# Substitutions in a minibinder against a Bacillaceae DUF2922 protein

A phenylalanine in a loop of the target, a DUF2922 domain-containing protein from Bacillaceae, lay where both helices of a 90-residue minibinder met its surface. The structures described here were predicted, and every change in binding was estimated from them by computation, with nothing measured.

Target sequence: MKTLELHFVTSAGKTARLTVEQPQEPVNPEEVKEAMQSIIDAGVFIDSEGNTYEEIKAARLVERTVTEYSLN

Starting binder sequence: SKLDKFRRMAEALVKILRKYGYNAEVTFIDGNGEDEIVITSSLGEEEEVPESESSPAAWILVAAFRSYVKEIAGDDPISVRIIVRKRKKQ

A model of the two together, with the target as the first chain:
């Protein structure tokens, strides 16, 4: 199970993160950049404090695995 | 209010998707299933496109929007349905 994390810098200089579950693969960095820039240009994505998303910081493809053990 | 934020966000999403050549319908559903807010872009003849068949950038935008709604809603039982339609080229 993979997640694409989109990291932005807000108007307050802090990092904001959006996640894309089960991204289409292979991930094309140019398409990711285009989408992130559109988010910034829209000017309506804000954090809980009212700060806008202003800059692209990074995009990361993250894979997590979970192993569950029975403890009975 | 959170609903006002979601409405503005949905309108922005629809506008961005239009630039990519798509119209979109965004519906916010209260967890009890009793309330519904629908925001649509209605232009000419349309052909519904599964999100997995839209352009990669458009798909990323839709998925990011869902992530944003979940984050803002927190524990509130609000979900979002997004339908993407490709405009026919005439």
């Amino acid at each position: 199970m993979k997640t694409l994390e989109l990291h932005f810098v807000t108007s307050a200089g802090k990092t904001a993160r959006l996640t894309v579950e089960q991204p289409q693969e292979p991930v094309n960095p140019e398409e990711v950049k285009e989408a992130m820039q559109s988010i910034i240009d829209a000017g309506v994505f804000i954090d809980s404090e009212g700060n806008t998303y202003e800059e692209i910081k990074a995009a990361r493809l993250v894979e997590r695995t979970v192993t569950e053990y029975s403890l009975n | 209010s959170k609903l006002d934020k979601f409405r503005r966000m949905a309108e922005a999403l629809v506008k961005i998707l239009r630039k990519y050549g798509y119209n979109a319908e965004v519906t916010f559903i209260d967890g009890n299933g009793e309330d519904e807010i629908v925001i649509t872009s209605s232009l000419g003849e349309e052909e519904e496109v599964p999100e997995s068949e839209s352009s990669p950038a458009a798909w990323i935008l839709v998925a990011a929007f869902r992530s944003y709604v979940k984050e803002i809603a927190g524990d509130d039982p609000i979900s979002v349905r997004i339908i993407v339609r490709k405009r026919k080229k005439q």

That phenylalanine, target F45, touched M9 on binder helix 1 and F65 and Y68 on helix 2. Helix 2 also ran along the target's strand at L18 to V20 and its helix at E31 to I39. Each step altered the template, meaning the best design up to that point. Substitutions always refer to the binder.

## Step 1: Y68F

Y68F, in helix 2, left computed binding about level. The tyrosine had rested against target L18, F45 and I46 and hydrogen-bonded to the I46 backbone. Phenylalanine kept L18 and F45 and reached target I39 and Y53. Nonpolar packing may have made up for the hydrogen bonds lost here and at binder A57 and S67. The template kept tyrosine.

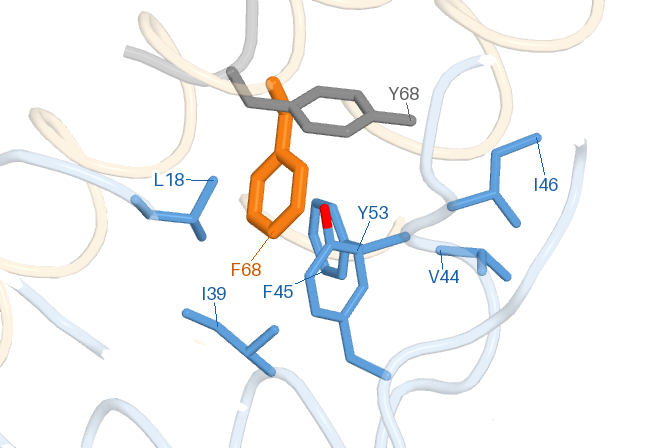
Y68F, with the old side chain in gray, the new one in orange, and target L18, I39, F45, I46 and Y53 in blue. Dashes in these pictures mark polar contacts in a single prediction; the text goes by what most predictions agree on, which may be fewer bonds.

## Step 2: P56N

The calculation was indifferent to P56N, early in helix 2. Proline had leaned on target E31, and asparagine did likewise while adding a hydrogen bond through its backbone. The extra bond brought no evident benefit, and proline stayed.

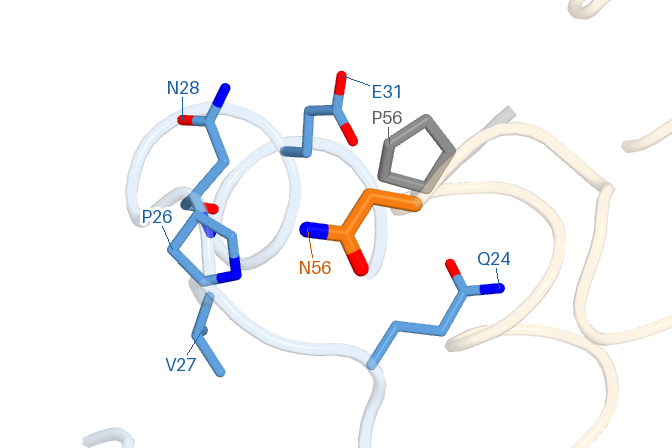
P56N beside target Q24, P26, V27, N28 and E31.

## Step 3: M9P

Computed binding went up with M9P in helix 1. Proline touched target V44 and F45, as methionine had. Binder R8 replaced A12 against V44, and the backbone of binder E51 bonded to target Q24, while binder A57 lost its bond to target E31. Proline usually strains a helix, so the gain may reflect a small repositioning, though the contacts did not settle this. M9P entered the template.

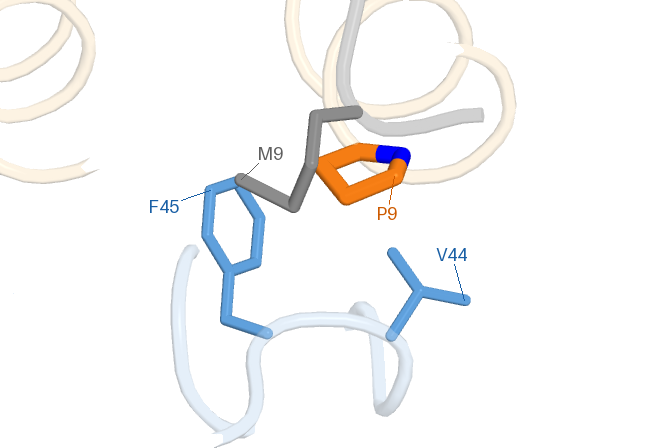
M9P next to target V44 and F45.

## Step 4: S52E

The loop substitution S52E made little difference to computed binding. Serine had only grazed target Q24, and glutamate found no lasting partner. The backbone bond from binder E51 to Q24 disappeared, which suggests that it had contributed little. S52 was retained.

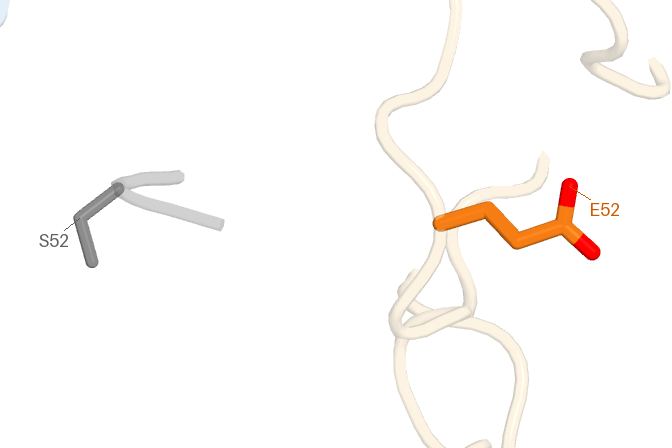
S52E, with the old binder superimposed on the new pose and no target residue near enough to draw.

## Step 5: P9V/A64D

P9V/A64D was strongly disfavored by the calculation. In the template, P9 of helix 1 met target V44 and F45, and A64 of helix 2 met target L18. The variant could not be placed reliably on the target and was dropped. Burying a carboxylate beside a leucine is a plausible cause, but neither substitution was tested alone.

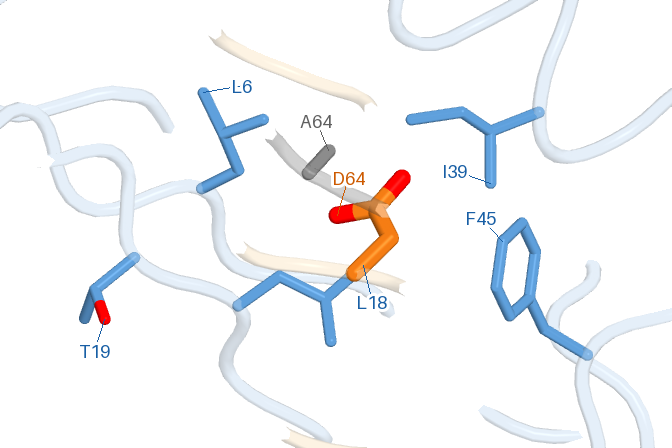
A64D among target L6, L18, T19, I39 and F45.

## Step 6: I60E/L61R

With I60E/L61R in helix 2, computed binding fell steeply. I60 had covered target V32 and A35, and L61 had covered target A35 and I39. No dependable binding arrangement emerged for the variant. Charged side chains probably paid too much to shed water against this nonpolar face, although their separate effects are unknown. Both original residues stayed.

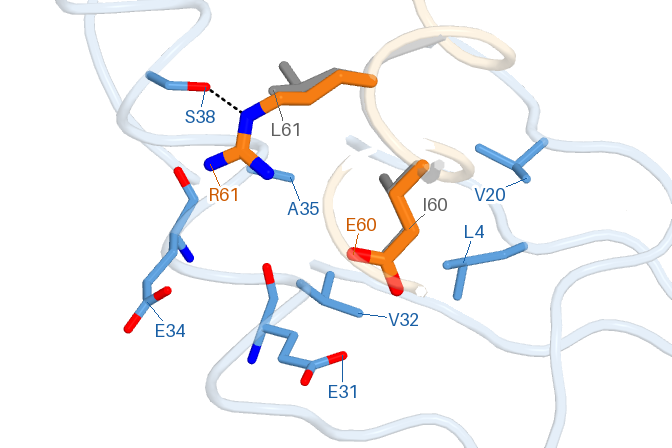
I60E/L61R with target L4, V20, E31, V32, E34, A35 and S38.

## Step 7: F65D

The calculation heavily disfavored F65D in helix 2. The binder's phenylalanine had lain against target F45, and with aspartate the modelled complex became uncertain. A short, charged side chain presumably could not replace the packing of one aromatic ring on another. The template kept F65.

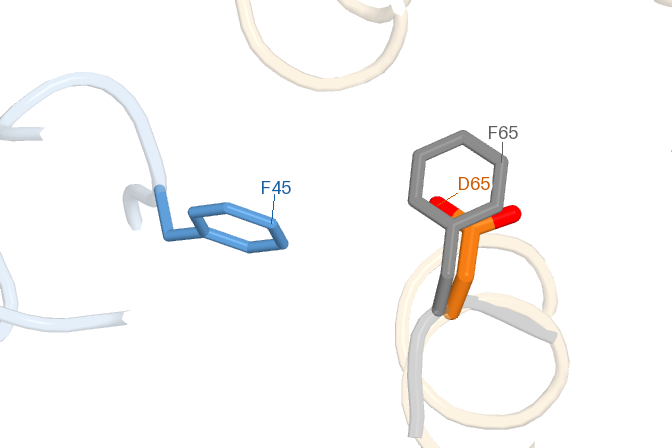
F65D opposite target F45.

## Step 8: S67L

S67L, also in helix 2, sent computed binding far down. Serine had sat against target L18 and T19, hydrogen-bonding to both the backbone and the side chain of T19. The leucine variant had no trustworthy placement and was set aside. Leucine's side chain cannot form such bonds and may have covered polar groups on the strand without satisfying them.

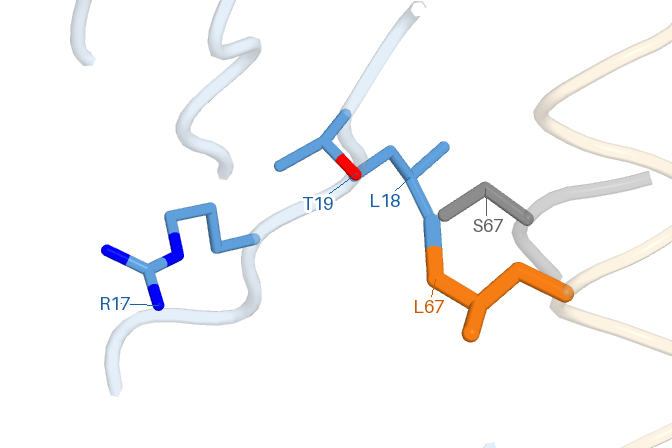
S67L alongside target R17, L18 and T19.

## Step 9: S54L

Computed binding rose sharply with the loop substitution S54L. Neither serine nor leucine held a steady contact with the target, so direct packing did not explain the result. Elsewhere, binder A12 reached target F45 and binder A57 regained its backbone bond to target E31, while other contacts lapsed, including binder A64 with target L18. Leucine may have altered how the loop positioned helix 2. The template now carried M9P/S54L.

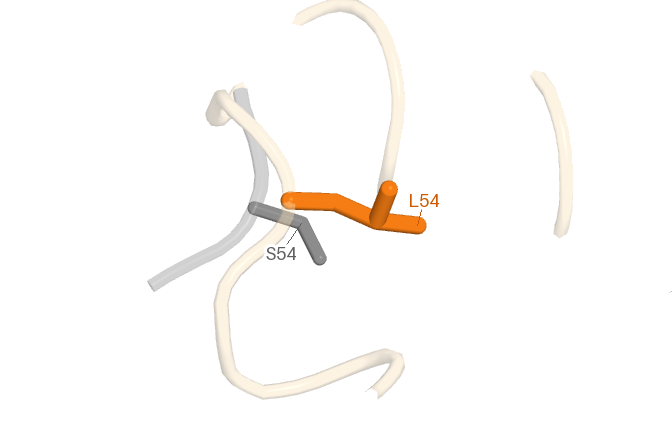
S54L, with no target residue close enough to be shown.

## Step 10: Y20R/S67D

Y20R/S67D was neither favored nor disfavored. In helix 1, arginine gave up the tyrosine's hydrogen bond to target S38 and formed a salt bridge with target E34. In helix 2, aspartate lost contact with target L18 but preserved the bond to the target T19 backbone. Set beside S67L, this suggests that position 67 needed a hydrogen-bonding side chain, though the paired substitutions could have offset each other. Neither was carried forward.

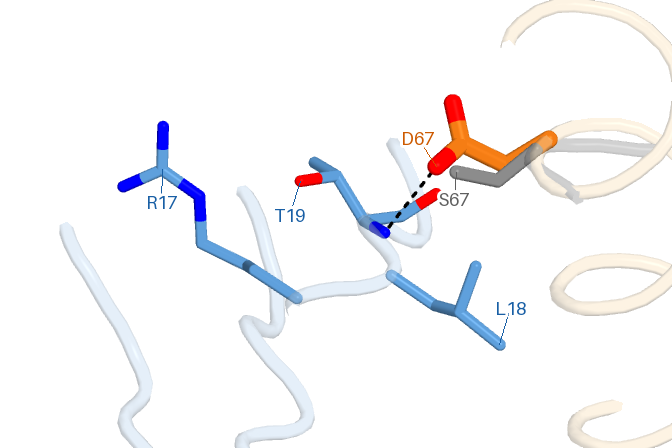
S67D facing target R17, L18 and T19.

## Step 11: A12R

A12R in helix 1 lowered computed binding. Alanine had touched target F45, whereas arginine lay against target A42 and V44. Its charge found no partner among these nonpolar neighbors, which may account for the decline. Alanine remained in the template.

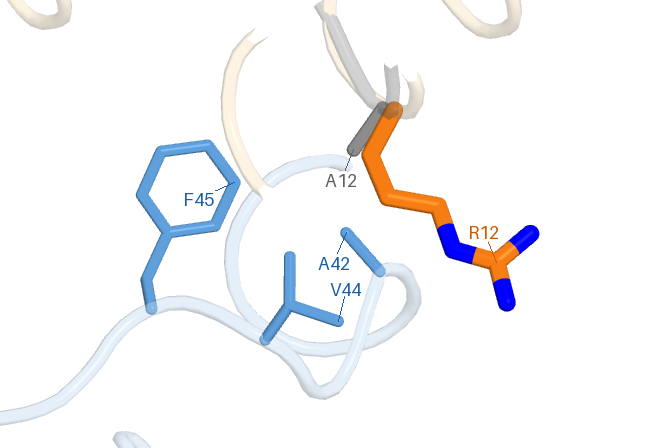
A12R near target A42, V44 and F45.

## Step 12: A64Y

The calculation disfavored A64Y in helix 2. Alanine had only brushed target L6, L18, V20 and I39, while tyrosine pressed against target L6, L18, I39, F45 and Y53. Binder S67 meanwhile lost its packing against target L18 and T19. The ring may have wedged the helix away from the strand or buried its hydroxyl unfavorably. Despite its wider reach, tyrosine was not kept.

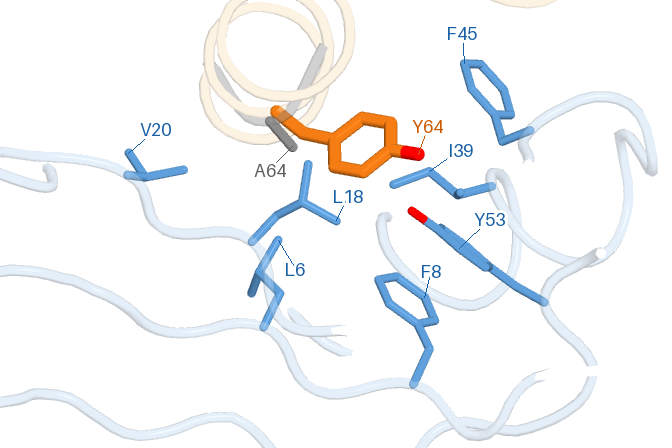
A64Y surrounded by target L6, F8, L18, V20, I39, F45 and Y53.

## Step 13: W59V

Computed binding held roughly steady with W59V in helix 2. Tryptophan had spanned target V20, P23 and Q24, and valine reached only Q24. The large ring's additional coverage therefore seemed to be worth little. The template was unchanged.

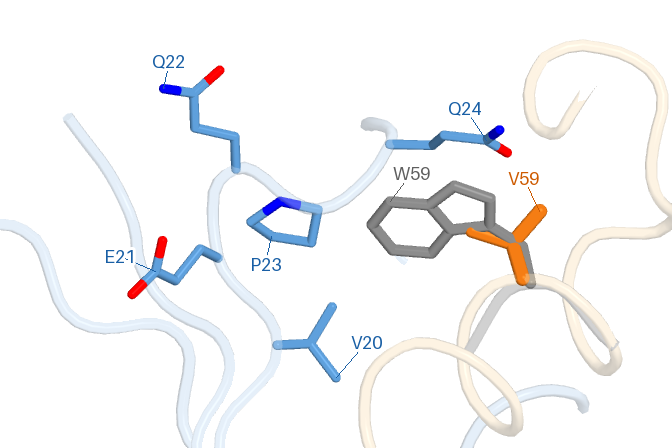
W59V beside the target stretch from V20 to Q24.

## Step 14: I16H

I16H in helix 1 brought a large drop in computed binding. Histidine touched target S38, as isoleucine had, and added a hydrogen bond to its backbone. However, binder A12 left target F45, binder Y20 switched its bond from target S38 to E34, and binder A57 lost its bond to target E31. A polar ring probably fitted poorly where an aliphatic side chain had been. I16 stayed.

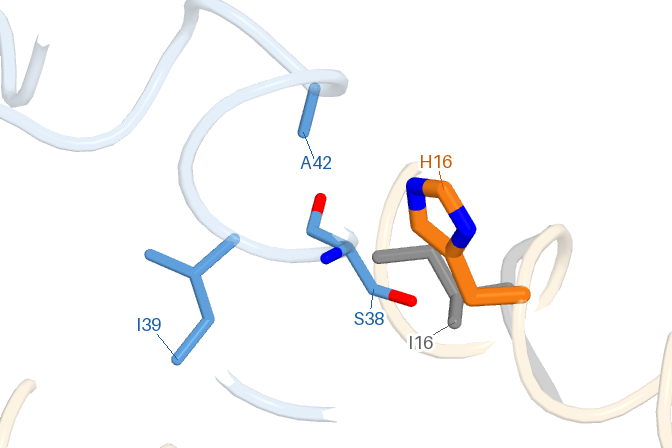
I16H with target S38, I39 and A42.

## Step 15: Y20V/I72A

Y20V/I72A produced no clear shift in computed binding. Valine in helix 1 gave up the tyrosine's contacts with target E34 and S38, and alanine in helix 2 lost the isoleucine's faint touch on target I46 and D47. Both positions appeared peripheral, at least when shortened together. The pair was not adopted.

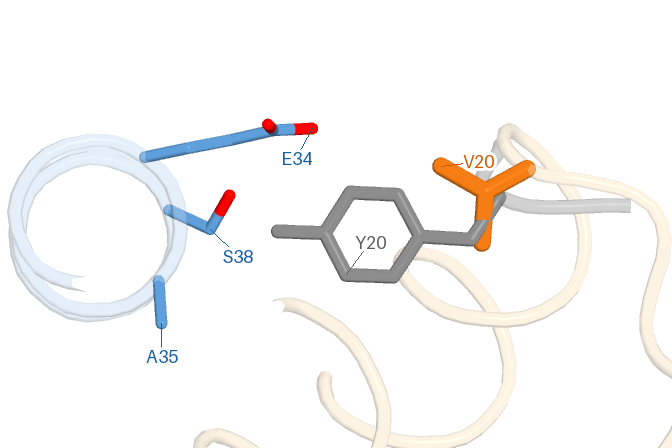
Y20V across from target E34, A35 and S38.

## Step 16: Y68H

Y68H in helix 2 was strongly disfavored by the calculation. Histidine lay against target F45 and I46, but lacked the tyrosine's contacts with target L18 and Y53 and its bond to the I46 backbone. Phenylalanine had lost that bond without penalty on an earlier template, so the smaller, more polar ring was the likelier problem. Tyrosine was retained.

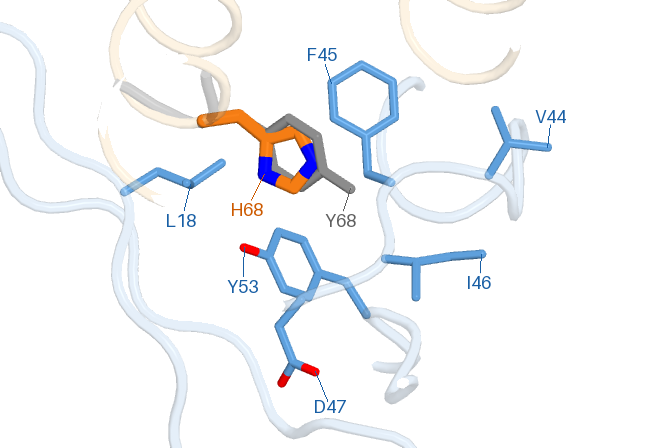
Y68H amid target L18, V44, F45, I46, D47 and Y53.

## Step 17: A57V/W59Y

The calculation favored A57V/W59Y in helix 2. Valine lost the alanine's backbone bond to target E31 but extended its packing from E31 and E34 to A35. Tyrosine covered target V20, P23 and Q24, like tryptophan, and added a hydrogen bond to the target Q22 backbone. Nearby, the backbone of binder L54 bonded to Q24, and binder L61 reached A35. Closer packing and the new bonds may both have helped, and neither substitution can be credited alone. Both joined the template.

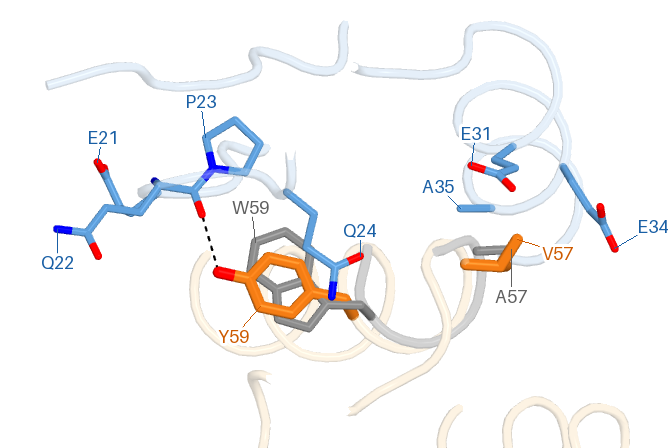
A57V/W59Y with target Q22, P23, Q24, E31, E34 and A35.

## Step 18: S52Q

After S52Q in the loop, computed binding was essentially unchanged. Serine had skimmed target Q24, and glutamine bonded to it through its own backbone. As with S52E, the side chain at this position seemed to matter little, and serine stayed.

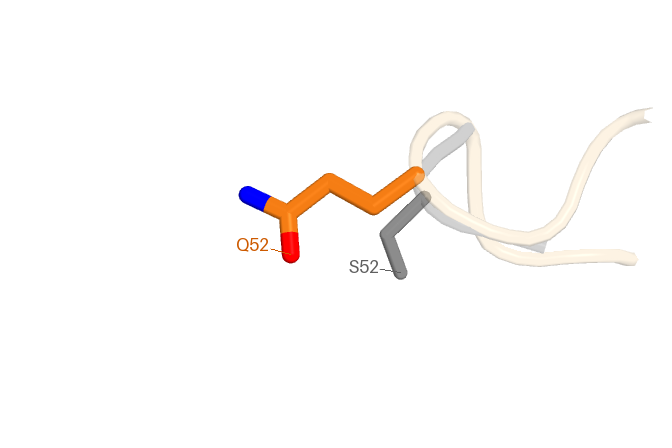
S52Q, with no target residue within drawing range.

## Step 19: A63N

The calculation rated A63N, in helix 2, about equal to the template. Alanine and asparagine each rested on target V20, suggesting room for a somewhat larger, polar group but no reward for it. The substitution was not taken up.

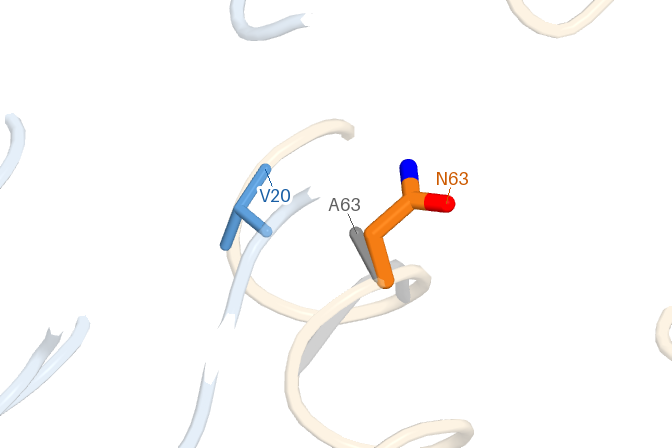
A63N next to target V20.

## The best design: M9P/S54L/A57V/W59Y

The best design of the series combined M9P/S54L/A57V/W59Y. Its computed binding was far above that of the starting binder, and its interface was predicted with confidence.

Final binder sequence: SKLDKFRRPAEALVKILRKYGYNAEVTFIDGNGEDEIVITSSLGEEEEVPESELSPVAYILVAAFRSYVKEIAGDDPISVRIIVRKRKKQ

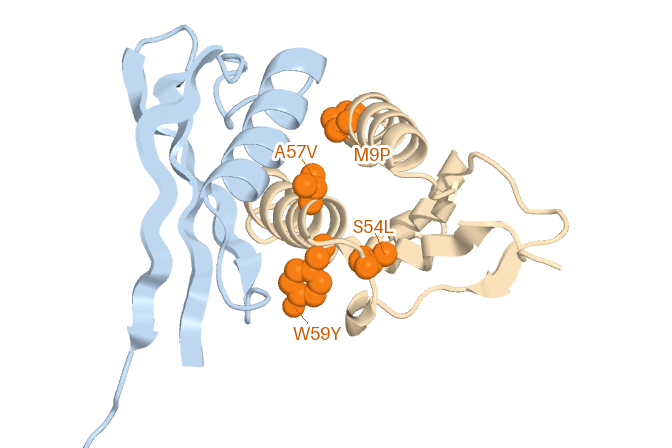
The whole final complex, with the target in pale blue, the binder in pale orange and the side chains that differ from the start as orange spheres.

## What the predictions favored

The predictions favored a nonpolar face on binder helix 2, with aliphatic I60 and L61 against target V32, A35 and I39, and aromatic F65 against target F45. Position 68 accepted tyrosine or phenylalanine beside target L18 and F45. Position 64 did best as a small alanine, and position 67 appeared to need a short polar side chain able to bond to the target T19 backbone.

On helix 1, the preferred residues were proline at 9 and alanine at 12, both by target F45, and isoleucine at 16 against target S38. Leucine at binder position 54 gave a large computed gain for reasons that remained unclear, and V57 with Y59 was favored as a pair. Binder positions 52, 56 and 63 tolerated the substitutions tried, as did 20 and 72 within paired changes.

The changes to avoid, according to the predictions, were charges facing the target's nonpolar surface, histidine at 16 or 68, leucine at 67 and a bulky ring at 64. An added contact or hydrogen bond did not by itself mean stronger computed binding.